# Editing an antibody Fv against a bacterial GIY-YIG domain-containing protein

The target is a GIY-YIG domain-containing protein from Bacteria.

Target sequence: MLMAFYVYIMANRRNGTLYIGSTDDLARRVFEHQSQVRGFTAKYGCTMLVWFERHETRESALIRERRLKEWLRSWKLMLIEESNPDWRDLGSDFLG

Starting binder, an antibody Fv (HC and LC, each numbered sequentially from its first residue): VH: EVQLVESGPGLVKPSETLSLTCTVSRFSVSKHRWTWIRQPPGKGLEWIGGINHKRKTSYSSWAKSRVTISVDTSKNQFSLKLSSVTAADTAVYYCARMPLFITADPEDNNLWGQGTLVTVSS VL: DIQMTQSPSSLSASVGDRVTITCQSIKSLRPNALGWYQQKPGKAPKLLIYEADTLQSGVPSRFSGSGSGTDFTLTISSLQPEDFATYYCAGIDPDRQLWTFGQGTKVEIK

This is the structural model for those sequences.
């Protein structure tokens, strides 16, 4: 069975607080962020999936996640806005 | 399937304006970053400029004084105008979708038109 | 604009040879600002490597990238006939939203 891995960004609003993570089950992980009462995304309300990309291996996803966390905030905003200029919650389309 | 197609005159006279249009299919021109690149015969690639989702343009230093890039959302097109052309502007012109930050998805990163030759000649 | 200089301008090599192409930028680049493209005659360029060292999906493993700061390298570990092409490095200035290509390296098979 082929596994897919994801690097993703959660946000609380347009130009808001960002959370970067990686997972092998994007739908479940997004649901967990939306349901949690503790942790970073609960503290800041980061419940919108605003960006993600698929990776073929866990190692590739982990390396990319680490690199993205080191980017300037302005670069992360540009990354999101080029594909998602309206800051849509992509989880609504994906999970729905 | 070809998703970006350049169109416009293949021959332009010196001192006139070179005008090209890129027709975008499958993607909204209102999103992403849309780019013009040229390649003179036998020479390398030369980035001209681009326009982003907010319609902000960016240009190479040589292009700023002569180039205008714009978007027509009703036709899902973006265009290039290069004024005051000389023989040095003879090139294959490519339109492309080129993200500022490359991603792991090859379909996001590898969207170029076929290119169109524009010759500047009397 | 970022100045990017490739070396060599052209090279000839035999099938099976290890080929190395270098790209030097005048200003230090972060890895996410450096990529490598392959262009075959009559075709648009194709991305091979992004983030300086990461292969694009579908690119053969004989290609690799390395480097940081101002000096970057593309390596083909065992040259194949289909690798006859011109290779370009591309640098990005994200804050100015500018791209620059190196002048290219033509790889010819002996």
């Amino acid at each position: 069975m082929l596994m897919a891995f994801y690097v993703y960004i959660m946000a609380n609003r347009r130009n808001g607080t960002l959370y970067i993570g990686s997972t092998d089950d994007l739908a479940r992980r997004v649901f967990e962020h939306q349901s949690q009462v503790r942790g970073f995304t609960a503290k800041y309300g980061c419940t919108m999936l605003v960006w993600f990309e698929r990776h073929e291996t866990r190692e590739s996803a982990l390396i990319r996640e680490r690199r993205l966390k080191e980017w300037l905030r302005s670069w992360k905003l540009m990354l999101i806005e080029e594909s998602n200029p309206d800051w849509r919650d992509l989880g609504s389309d994906f999970l729905g | 399937e070809v998703q970006l197609v350049e169109s416009g005159p293949g021959l332009v006279k010196p001192s006139e304006t070179l005008s090209l249009t890129c027709t975008v299919s499958r993607f909204s021109v209102s999103k992403h970053r849309w780019t013009w690149i040229r390649q003179p015969p036998g020479k390398g690639l030369e980035w001209i400029g681009g326009i982003n989702h907010k319609r902000k343009t960016s240009y190479s230093s040589w292009a700023k004084s002569r180039v205008t890039i714009s978007v027509d959302t009703s036709k899902n097109q973006f265009s290039l105008k290069l004024s005051s052309v000389t023989a040095a502007d003879t090139a294959v012109y490519y339109c492309a979708r080129m993200p500022l930050f490359i991603t792991a998805d090859p379909e996001d990163n590898n969207l170029w038109g076929q290119g169109t030759l524009v010759t500047v000649s009397s | 604009d970022i100045q990017m200089t490739q070396s060599p301008s052209s090279l000839s090599a035999s099938v099976g040879d290890r080929v190395t192409i270098t790209c030097q930028s005048i200003k230090s680049l972060r890895p996410n600002a450096l990529g490598w493209y392959q262009q075959k005659p009559g075709k648009a360029p194709k991305l091979l490597i992004y983030e300086a060292d990461t292969l694009q999906s579908g690119v053969p493993s004989r290609f690799s990238g390395s480097g940081s700061g101002t000096d970057f390298t593309l390596t083909i570990s065992s040259l194949q006939p289909e690798d006859f092409a011109t290779y370009y490095c591309a640098g990005i200035d994200p804050d100015r939203q500018l791209w620059t290509f190196g002048q290219g390296t033509k790889v010819e098979i002996k």

Structures here are computed rather than measured, and so are the outcomes: each binding call rests on how well a predicted interface scores.

## 1. HC F101Y + LC T54V

The first mutant is built on the starting design, the first template. HC F101, in CDR-H3, packs against target W71, W75, M78 and L79. LC T54, in CDR-L2, only grazes target R67. With HC F101Y + LC T54V, the binder is expected to bind much less tightly, so the template stays. The predicted complex is too uncertain to show new contacts. Tyrosine's added hydroxyl may sit poorly in this largely nonpolar patch.

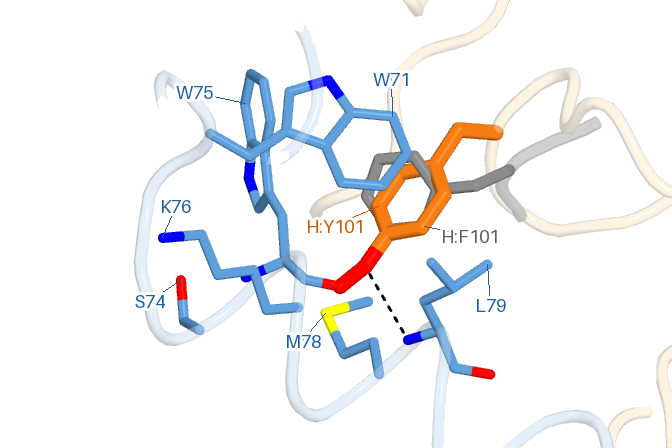
Close-up of HC F101Y near target W71, W75, M78 and L79, with the old side chain gray, the new one orange and the target blue. In every panel, a dashed line is a polar contact in that particular model; the text goes by what most predictions agree on, which may be fewer bonds.

## 2. LC T54E + LC D95V

LC T54 again lies at the edge of target R67, while LC D95, in CDR-L3, hydrogen-bonds to target W75. In the LC T54E + LC D95V variant, the predicted interaction with the target is weakened, and neither edit is kept. No reliable placement emerges for the new side chains. Valine cannot replace the side-chain hydrogen bond of D95, which may cost more than a new acid near R67 returns.

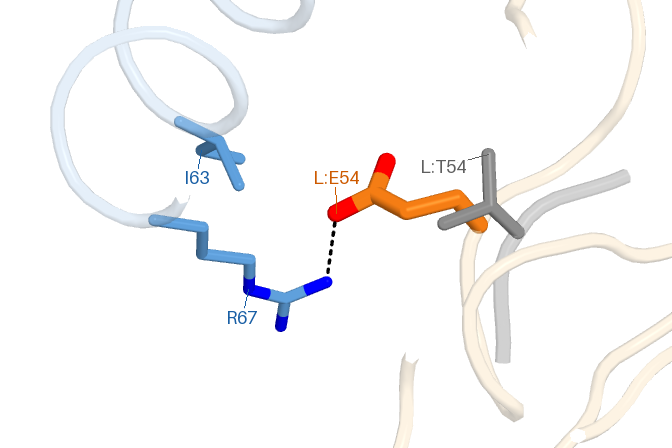
Close-up of LC T54E, with target I63 and R67.

## 3. HC F101Y + LC N32D

HC F101 fills the same patch of target W71, W75, M78 and L79. LC N32, in CDR-L1, packs against target W71. Here's the takeaway for HC F101Y + LC N32D: predicted binding deteriorates sharply, and the template is unchanged. The model offers no dependable contacts for either new residue. A likely reason is that both edits add polarity or charge beside nonpolar and aromatic side chains.

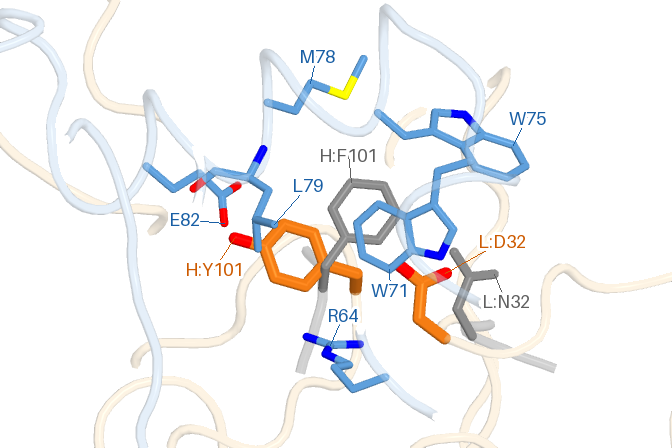
Close-up of HC F101Y + LC N32D, laid onto the earlier design's pose, with target W71, W75, M78 and L79 among the residues drawn.

## 4. HC F101Y + LC D95T

This mutant pairs the tyrosine at HC F101, the residue against target W71, W75, M78 and L79, with a change at LC D95, the hydrogen-bonding partner of target W75. The model suggests that HC F101Y + LC D95T leaves affinity for the target much lower than before. The template carries on. New contacts cannot be read with confidence. Threonine can still hydrogen-bond, so the tyrosine's polarity may matter here, though the pair does not separate the two effects.

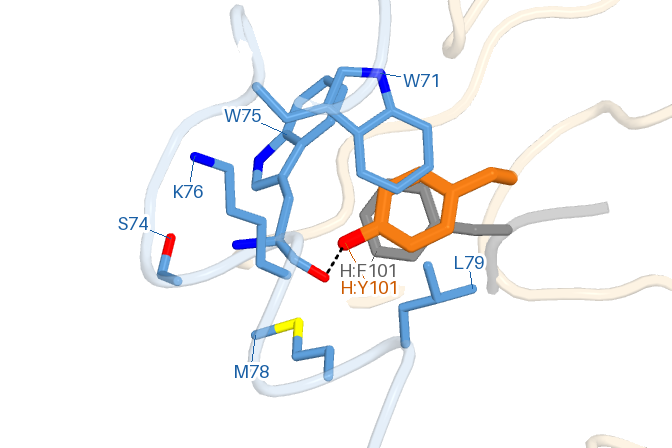
Close-up of HC F101Y, with target W71, W75, M78 and L79 among the residues drawn.

## 5. HC R33S + HC T103H

HC R33, in CDR-H1, packs on target E82 and forms a salt bridge with it. HC T103, in CDR-H3, makes only marginal contact with target E53, R64 and L79. The HC R33S + HC T103H variant's affinity for the target is estimated to be lower than that of the running best, and the edits are dropped. S33 makes no lasting contact, whereas H103 packs on target W51 and E53. HC K31 gains a salt bridge with target D86, but HC H32 loses its contacts with target E82 and S83. Serine has no charge to pair with E82, a probable part of the cost.

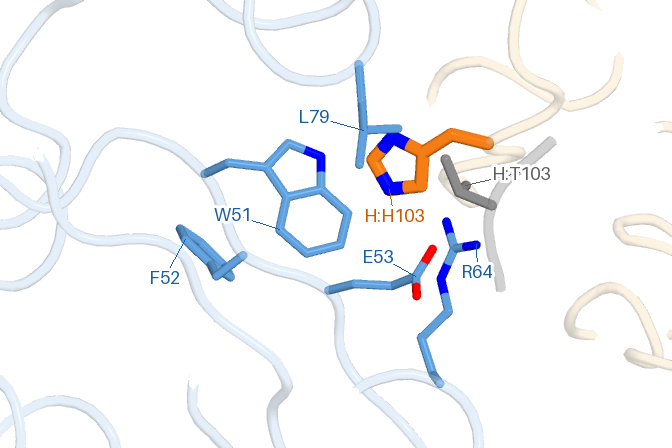
Close-up of HC T103H, with target W51, E53 and R64 among the residues drawn.

## 6. HC H32K + HC P99R

HC H32, in CDR-H1, shares a backbone-to-backbone hydrogen bond with target E82 and packs on target S83. HC P99, in CDR-H3, lies just within reach of E82. The HC H32K + HC P99R variant is built from the template. Toward the target, it is predicted to be the weaker binder, and the template remains. The binder shifts on the target, and neither K32 nor R99 settles into a contact. HC R97 now forms a salt bridge with E82, but the backbone hydrogen bonds of HC L100 and HC A104 to target E82 and E53 are lost. The contacts do not show why the added positive charges fail to engage E82.

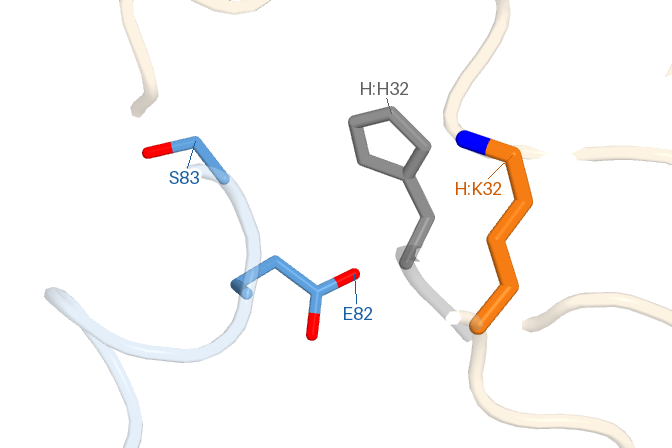
Close-up of HC H32K, with target E82 and S83.

## 7. HC K54Y + LC N32V

HC K54, in CDR-H2, forms a salt bridge with target E81, and LC N32 packs on target W71. With HC K54Y + LC N32V, the binder is expected to bind more tightly, and both edits enter the template. Y54 exchanges the salt bridge for a hydrogen bond to E81, while V32 packs on both W71 and W75. Some contacts of HC H32 and HC R33 with E82 disappear. Nonpolar valine probably suits the two tryptophans better than asparagine, but the edits are not tested apart.

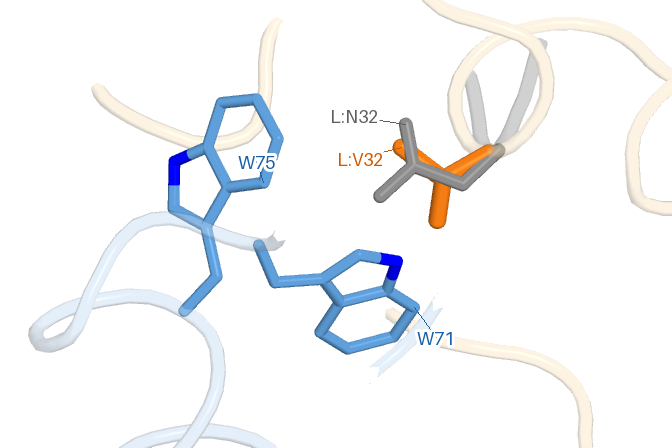
Close-up of LC N32V, with target W71 and W75.

## 8. HC P99R + HC I102D

Both edits fall in CDR-H3. HC P99 skims target E82, and the backbone of HC I102 hydrogen-bonds to target R64. In the HC P99R + HC I102D variant, the predicted interaction with the target is greatly weakened, so the template holds. The modelled interface is too unsure to interpret. The known contacts leave this result unexplained, since each new charge is opposite to that of its nearby target residue.

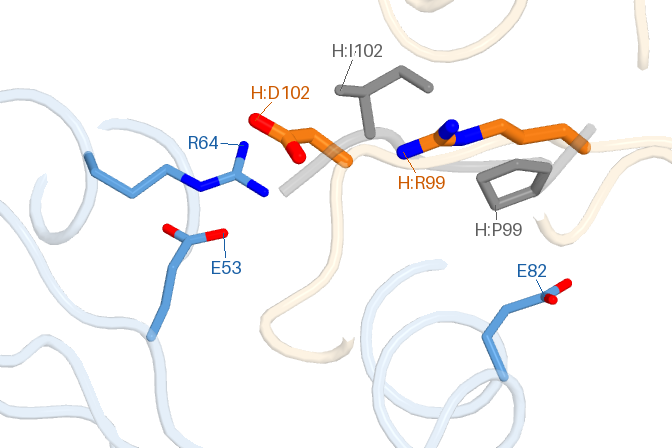
Close-up of HC P99R + HC I102D, with target E53, R64 and E82.

## 9. HC I102V + HC A104H

HC I102 holds target R64 through its backbone. HC A104, also in CDR-H3, uses its backbone to hydrogen-bond to target E53 and packs on E53 and H55. Here's the takeaway for HC I102V + HC A104H: predicted binding improves, and the pair joins the template. V102 keeps the R64 hydrogen bond. H104 keeps the contacts of A104 and adds a hydrogen bond to target E56. Histidine's larger, polar side chain offers a plausible reason, although the valine could also contribute.

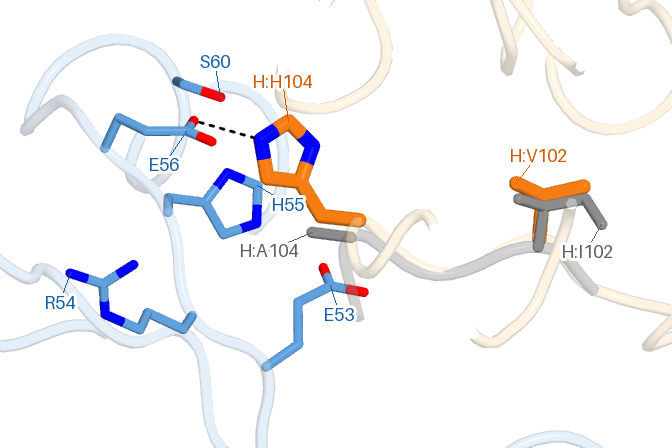
Close-up of HC I102V + HC A104H, with target E53, H55 and E56 among the residues drawn.

## 10. HC F101H + LC D53W

HC F101 still covers target W71, W75, M78 and L79, and LC D53, in CDR-L2, forms a salt bridge with target R67. The model suggests that HC F101H + LC D53W leaves affinity for the target much lower than before; the template is retained. No trustworthy contacts appear for the new residues. Histidine is more polar than phenylalanine and tryptophan has no charge for R67, so either loss could contribute.

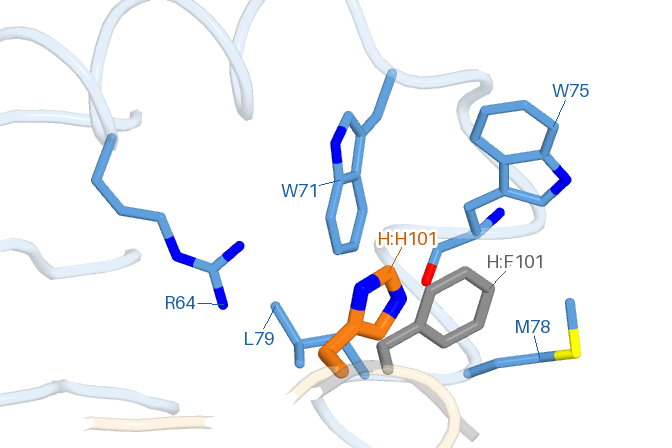
Close-up of HC F101H, laid onto the earlier design's pose, with target W71, W75, M78 and L79 among the residues drawn.

## 11. HC Y54R + LC P94G

In the current template, HC Y54 has only a light touch on target E81. LC P94, in CDR-L3, packs on target W75. The HC Y54R + LC P94G variant's affinity for the target is estimated to be lower than that of the running best, so neither edit advances. R54 does form a salt bridge with E81, but G94 makes no stable contact. Glycine has no side chain to cover W75, and that loss may outweigh the new charge pair.

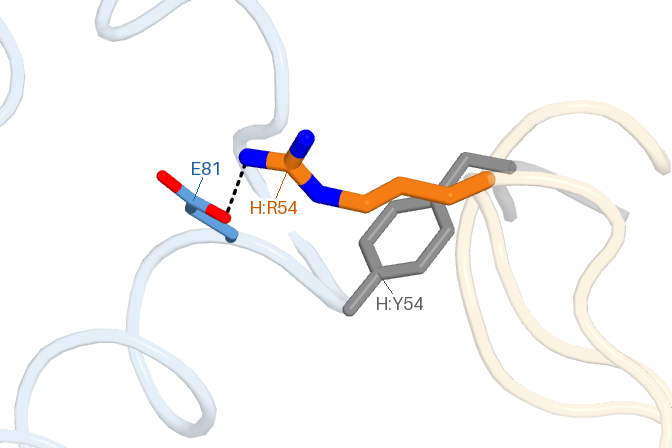
Close-up of HC Y54R, with target E81.

## 12. HC R33K + LC E51P

HC R33 packs on and forms a salt bridge with target E82. LC E51, in CDR-L2, forms a salt bridge with target R64, packs on target R67 and hydrogen-bonds to it through its backbone. The HC R33K + LC E51P variant is built from the template. Toward the target, it is predicted to be much the weaker binder, and it is set aside. The new contacts remain unresolved. Lysine keeps the positive charge at position 33, but proline removes the negative charge facing the arginines, a likely contributor.

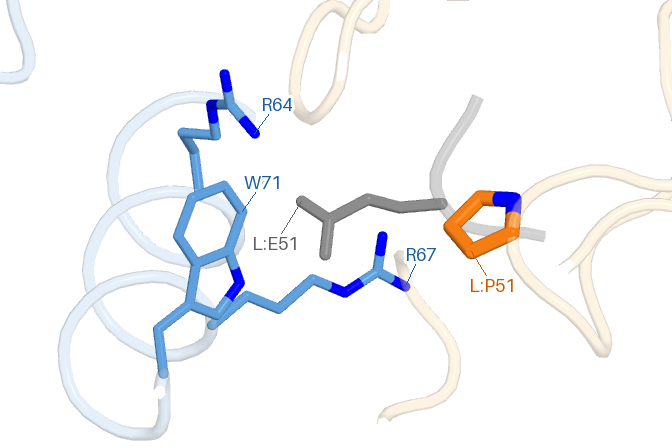
Close-up of LC E51P, with target R64, R67 and W71.

## 13. HC T103G + LC S57K

HC T103 has slight contact with target E53 and R64, and LC S57, in CDR-L2, hydrogen-bonds to target E56. With HC T103G + LC S57K, the binder is expected to bind less tightly, and the template stands. G103 remains peripheral. K57 forms a salt bridge with E56 but also lies close to target R54, while HC H32 and HC R33 lose contacts with E82. Repulsion between K57 and R54 may offset the gain.

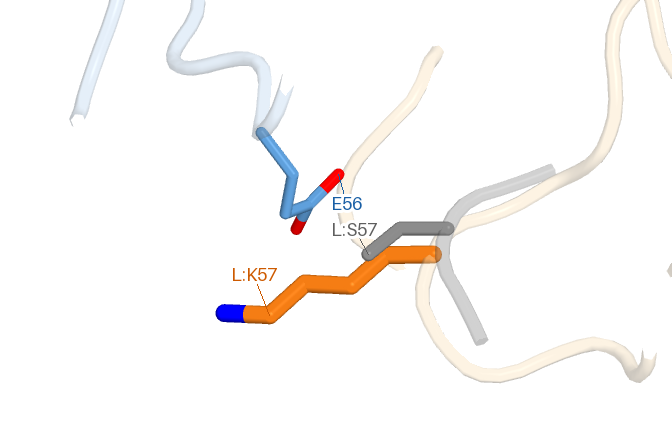
Close-up of LC S57K, with target E56.

## 14. HC F101H + LC S57A

Histidine returns at HC F101, which packs on target W71, W75, M78 and L79, now beside a change at LC S57, the hydrogen-bonding partner of target E56. In the HC F101H + LC S57A variant, the predicted interaction with the target is severely weakened; the template is kept. The prediction does not settle on new contacts. Alanine cannot make the side-chain hydrogen bond to E56, and histidine again brings polarity to the nonpolar patch.

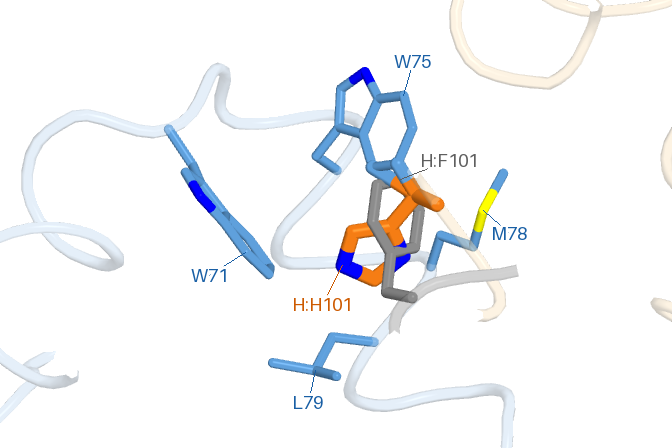
Close-up of HC F101H, with target W71, W75, M78 and L79.

## 15. HC F101R + LC V32Y

HC F101 and LC V32 meet on target W71 and W75, with F101 also reaching M78 and L79. Here's the takeaway for HC F101R + LC V32Y: predicted binding deteriorates markedly, leaving the template in place. The replacements have no clear position in the model. Arginine's charge is probably a poor match for the nonpolar patch, though the tyrosine's share is unknown.

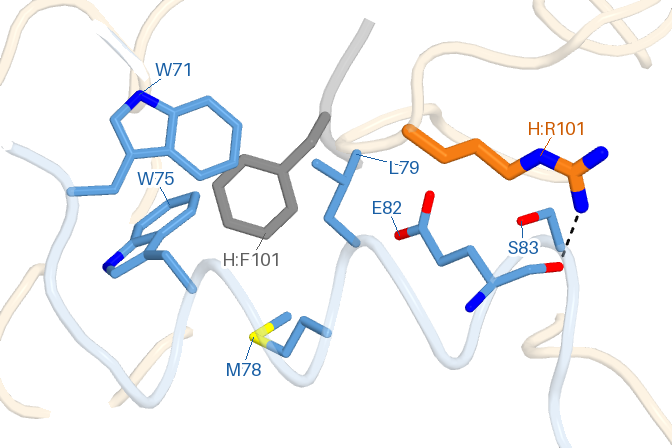
Close-up of HC F101R, with target W71, W75, M78 and L79 among the residues drawn.

## 16. HC H104V + LC E51Y

HC H104 contacts target E53 and H55 and hydrogen-bonds to E56. LC E51 pairs with target R64 and also contacts R67. The model suggests that HC H104V + LC E51Y leaves affinity for the target far lower than before, and the template persists. Its new contacts are too doubtful to list. Valine cannot make the side-chain hydrogen bond to E56, and tyrosine lacks the charge of E51; both may matter.

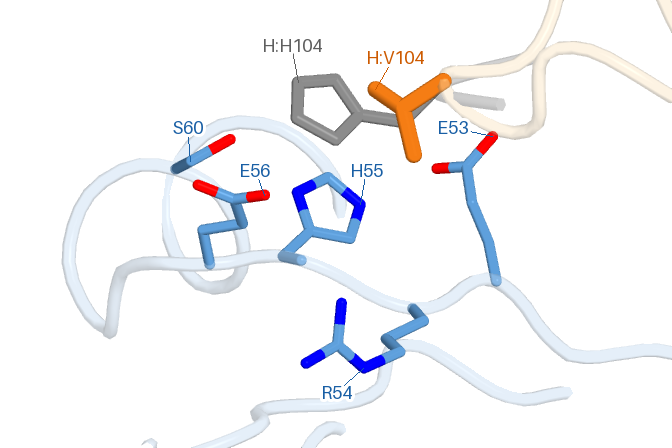
Close-up of HC H104V, with target E53, H55 and E56 among the residues drawn.

## 17. HC H104S + LC E51W

The same two positions change again: HC H104, at target E53, H55 and E56, and LC E51, at target R64 and R67. The HC H104S + LC E51W variant's affinity for the target is estimated to be far lower than that of the running best, so the template does not change. S104 keeps its backbone hydrogen bond to E53 and gains one from its side chain to the backbone of target R54. W51 packs on target R64, R67, L68 and W71. Even so, the HC V102 backbone bond to R64 is lost. Broad packing by tryptophan may not replace the charge of E51.

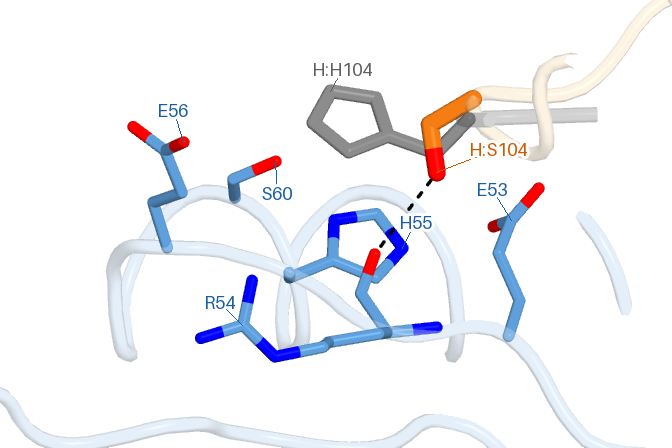
Close-up of HC H104S, with target E53, R54, H55 and E56 among the residues drawn.

## 18. HC F101L + HC D108F

HC F101 packs on target W71, W75, M78 and L79, while HC D108, late in CDR-H3, has no steady target contact. The HC F101L + HC D108F variant is built from the template. Toward the target, it is predicted to be the stronger binder, and both edits are carried forward. L101 keeps all four contacts, and F108 packs on target E82 and S83. HC K31 also gains a salt bridge with target D86. Leucine probably succeeds by staying nonpolar, but the pair leaves its share of the gain unresolved.

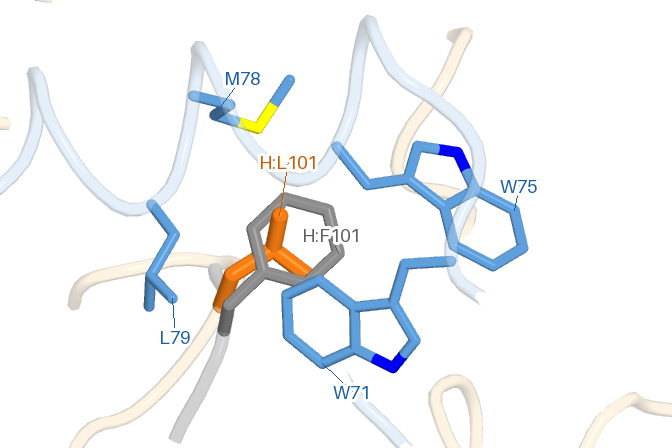
Close-up of HC F101L, with target W71, W75, M78 and L79.

## The final design

The last mutant is the overall best, with predicted binding far stronger than that of the starting design. It carries HC K54Y, F101L, I102V, A104H and D108F, plus LC N32V.

Final binder: VH: EVQLVESGPGLVKPSETLSLTCTVSRFSVSKHRWTWIRQPPGKGLEWIGGINHYRKTSYSSWAKSRVTISVDTSKNQFSLKLSSVTAADTAVYYCARMPLLVTHDPEFNNLWGQGTLVTVSS VL: DIQMTQSPSSLSASVGDRVTITCQSIKSLRPVALGWYQQKPGKAPKLLIYEADTLQSGVPSRFSGSGSGTDFTLTISSLQPEDFATYYCAGIDPDRQLWTFGQGTKVEIK

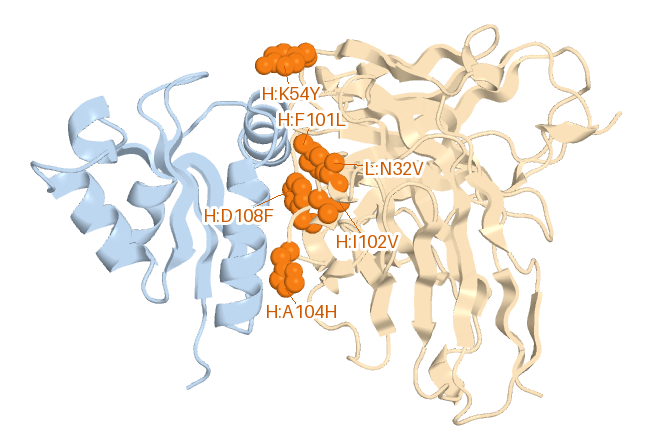
The whole final complex, with the target pale blue, the binder pale orange and the side chains that differ from the start as orange spheres.

## What this target wants from a binder

The predictions favor a nonpolar side chain at HC 101, against target W71, W75, M78 and L79. Phenylalanine and leucine both appear in successful templates, whereas every mutant with tyrosine, histidine or arginine there falls far behind, always alongside a second edit. LC 32 borders the same patch, where valine is favored; LC P94 and D95 add packing and a hydrogen bond at W75.

Facing target R64 and R67, the predictions favor acids at LC 51 and LC 53. Replacing E51 with proline, tyrosine or tryptophan, or D53 with tryptophan, coincides with large losses, though never in isolation. Facing target E82, HC R33 supplies a matching charge, and its serine and lysine mutants both fare worse, again with partner edits.

At HC 104, histidine is favored for its reach to target E53, H55 and E56. At HC 54, tyrosine belongs to a successful pair, and a restored salt bridge from arginine does not rescue a mutant that also loses P94. HC F108 adds packing near E82, with its separate value untested. The features to avoid are polar groups at HC 101, loss of the acids facing the arginines, and the assumption that one new charge pair will repay contacts lost elsewhere.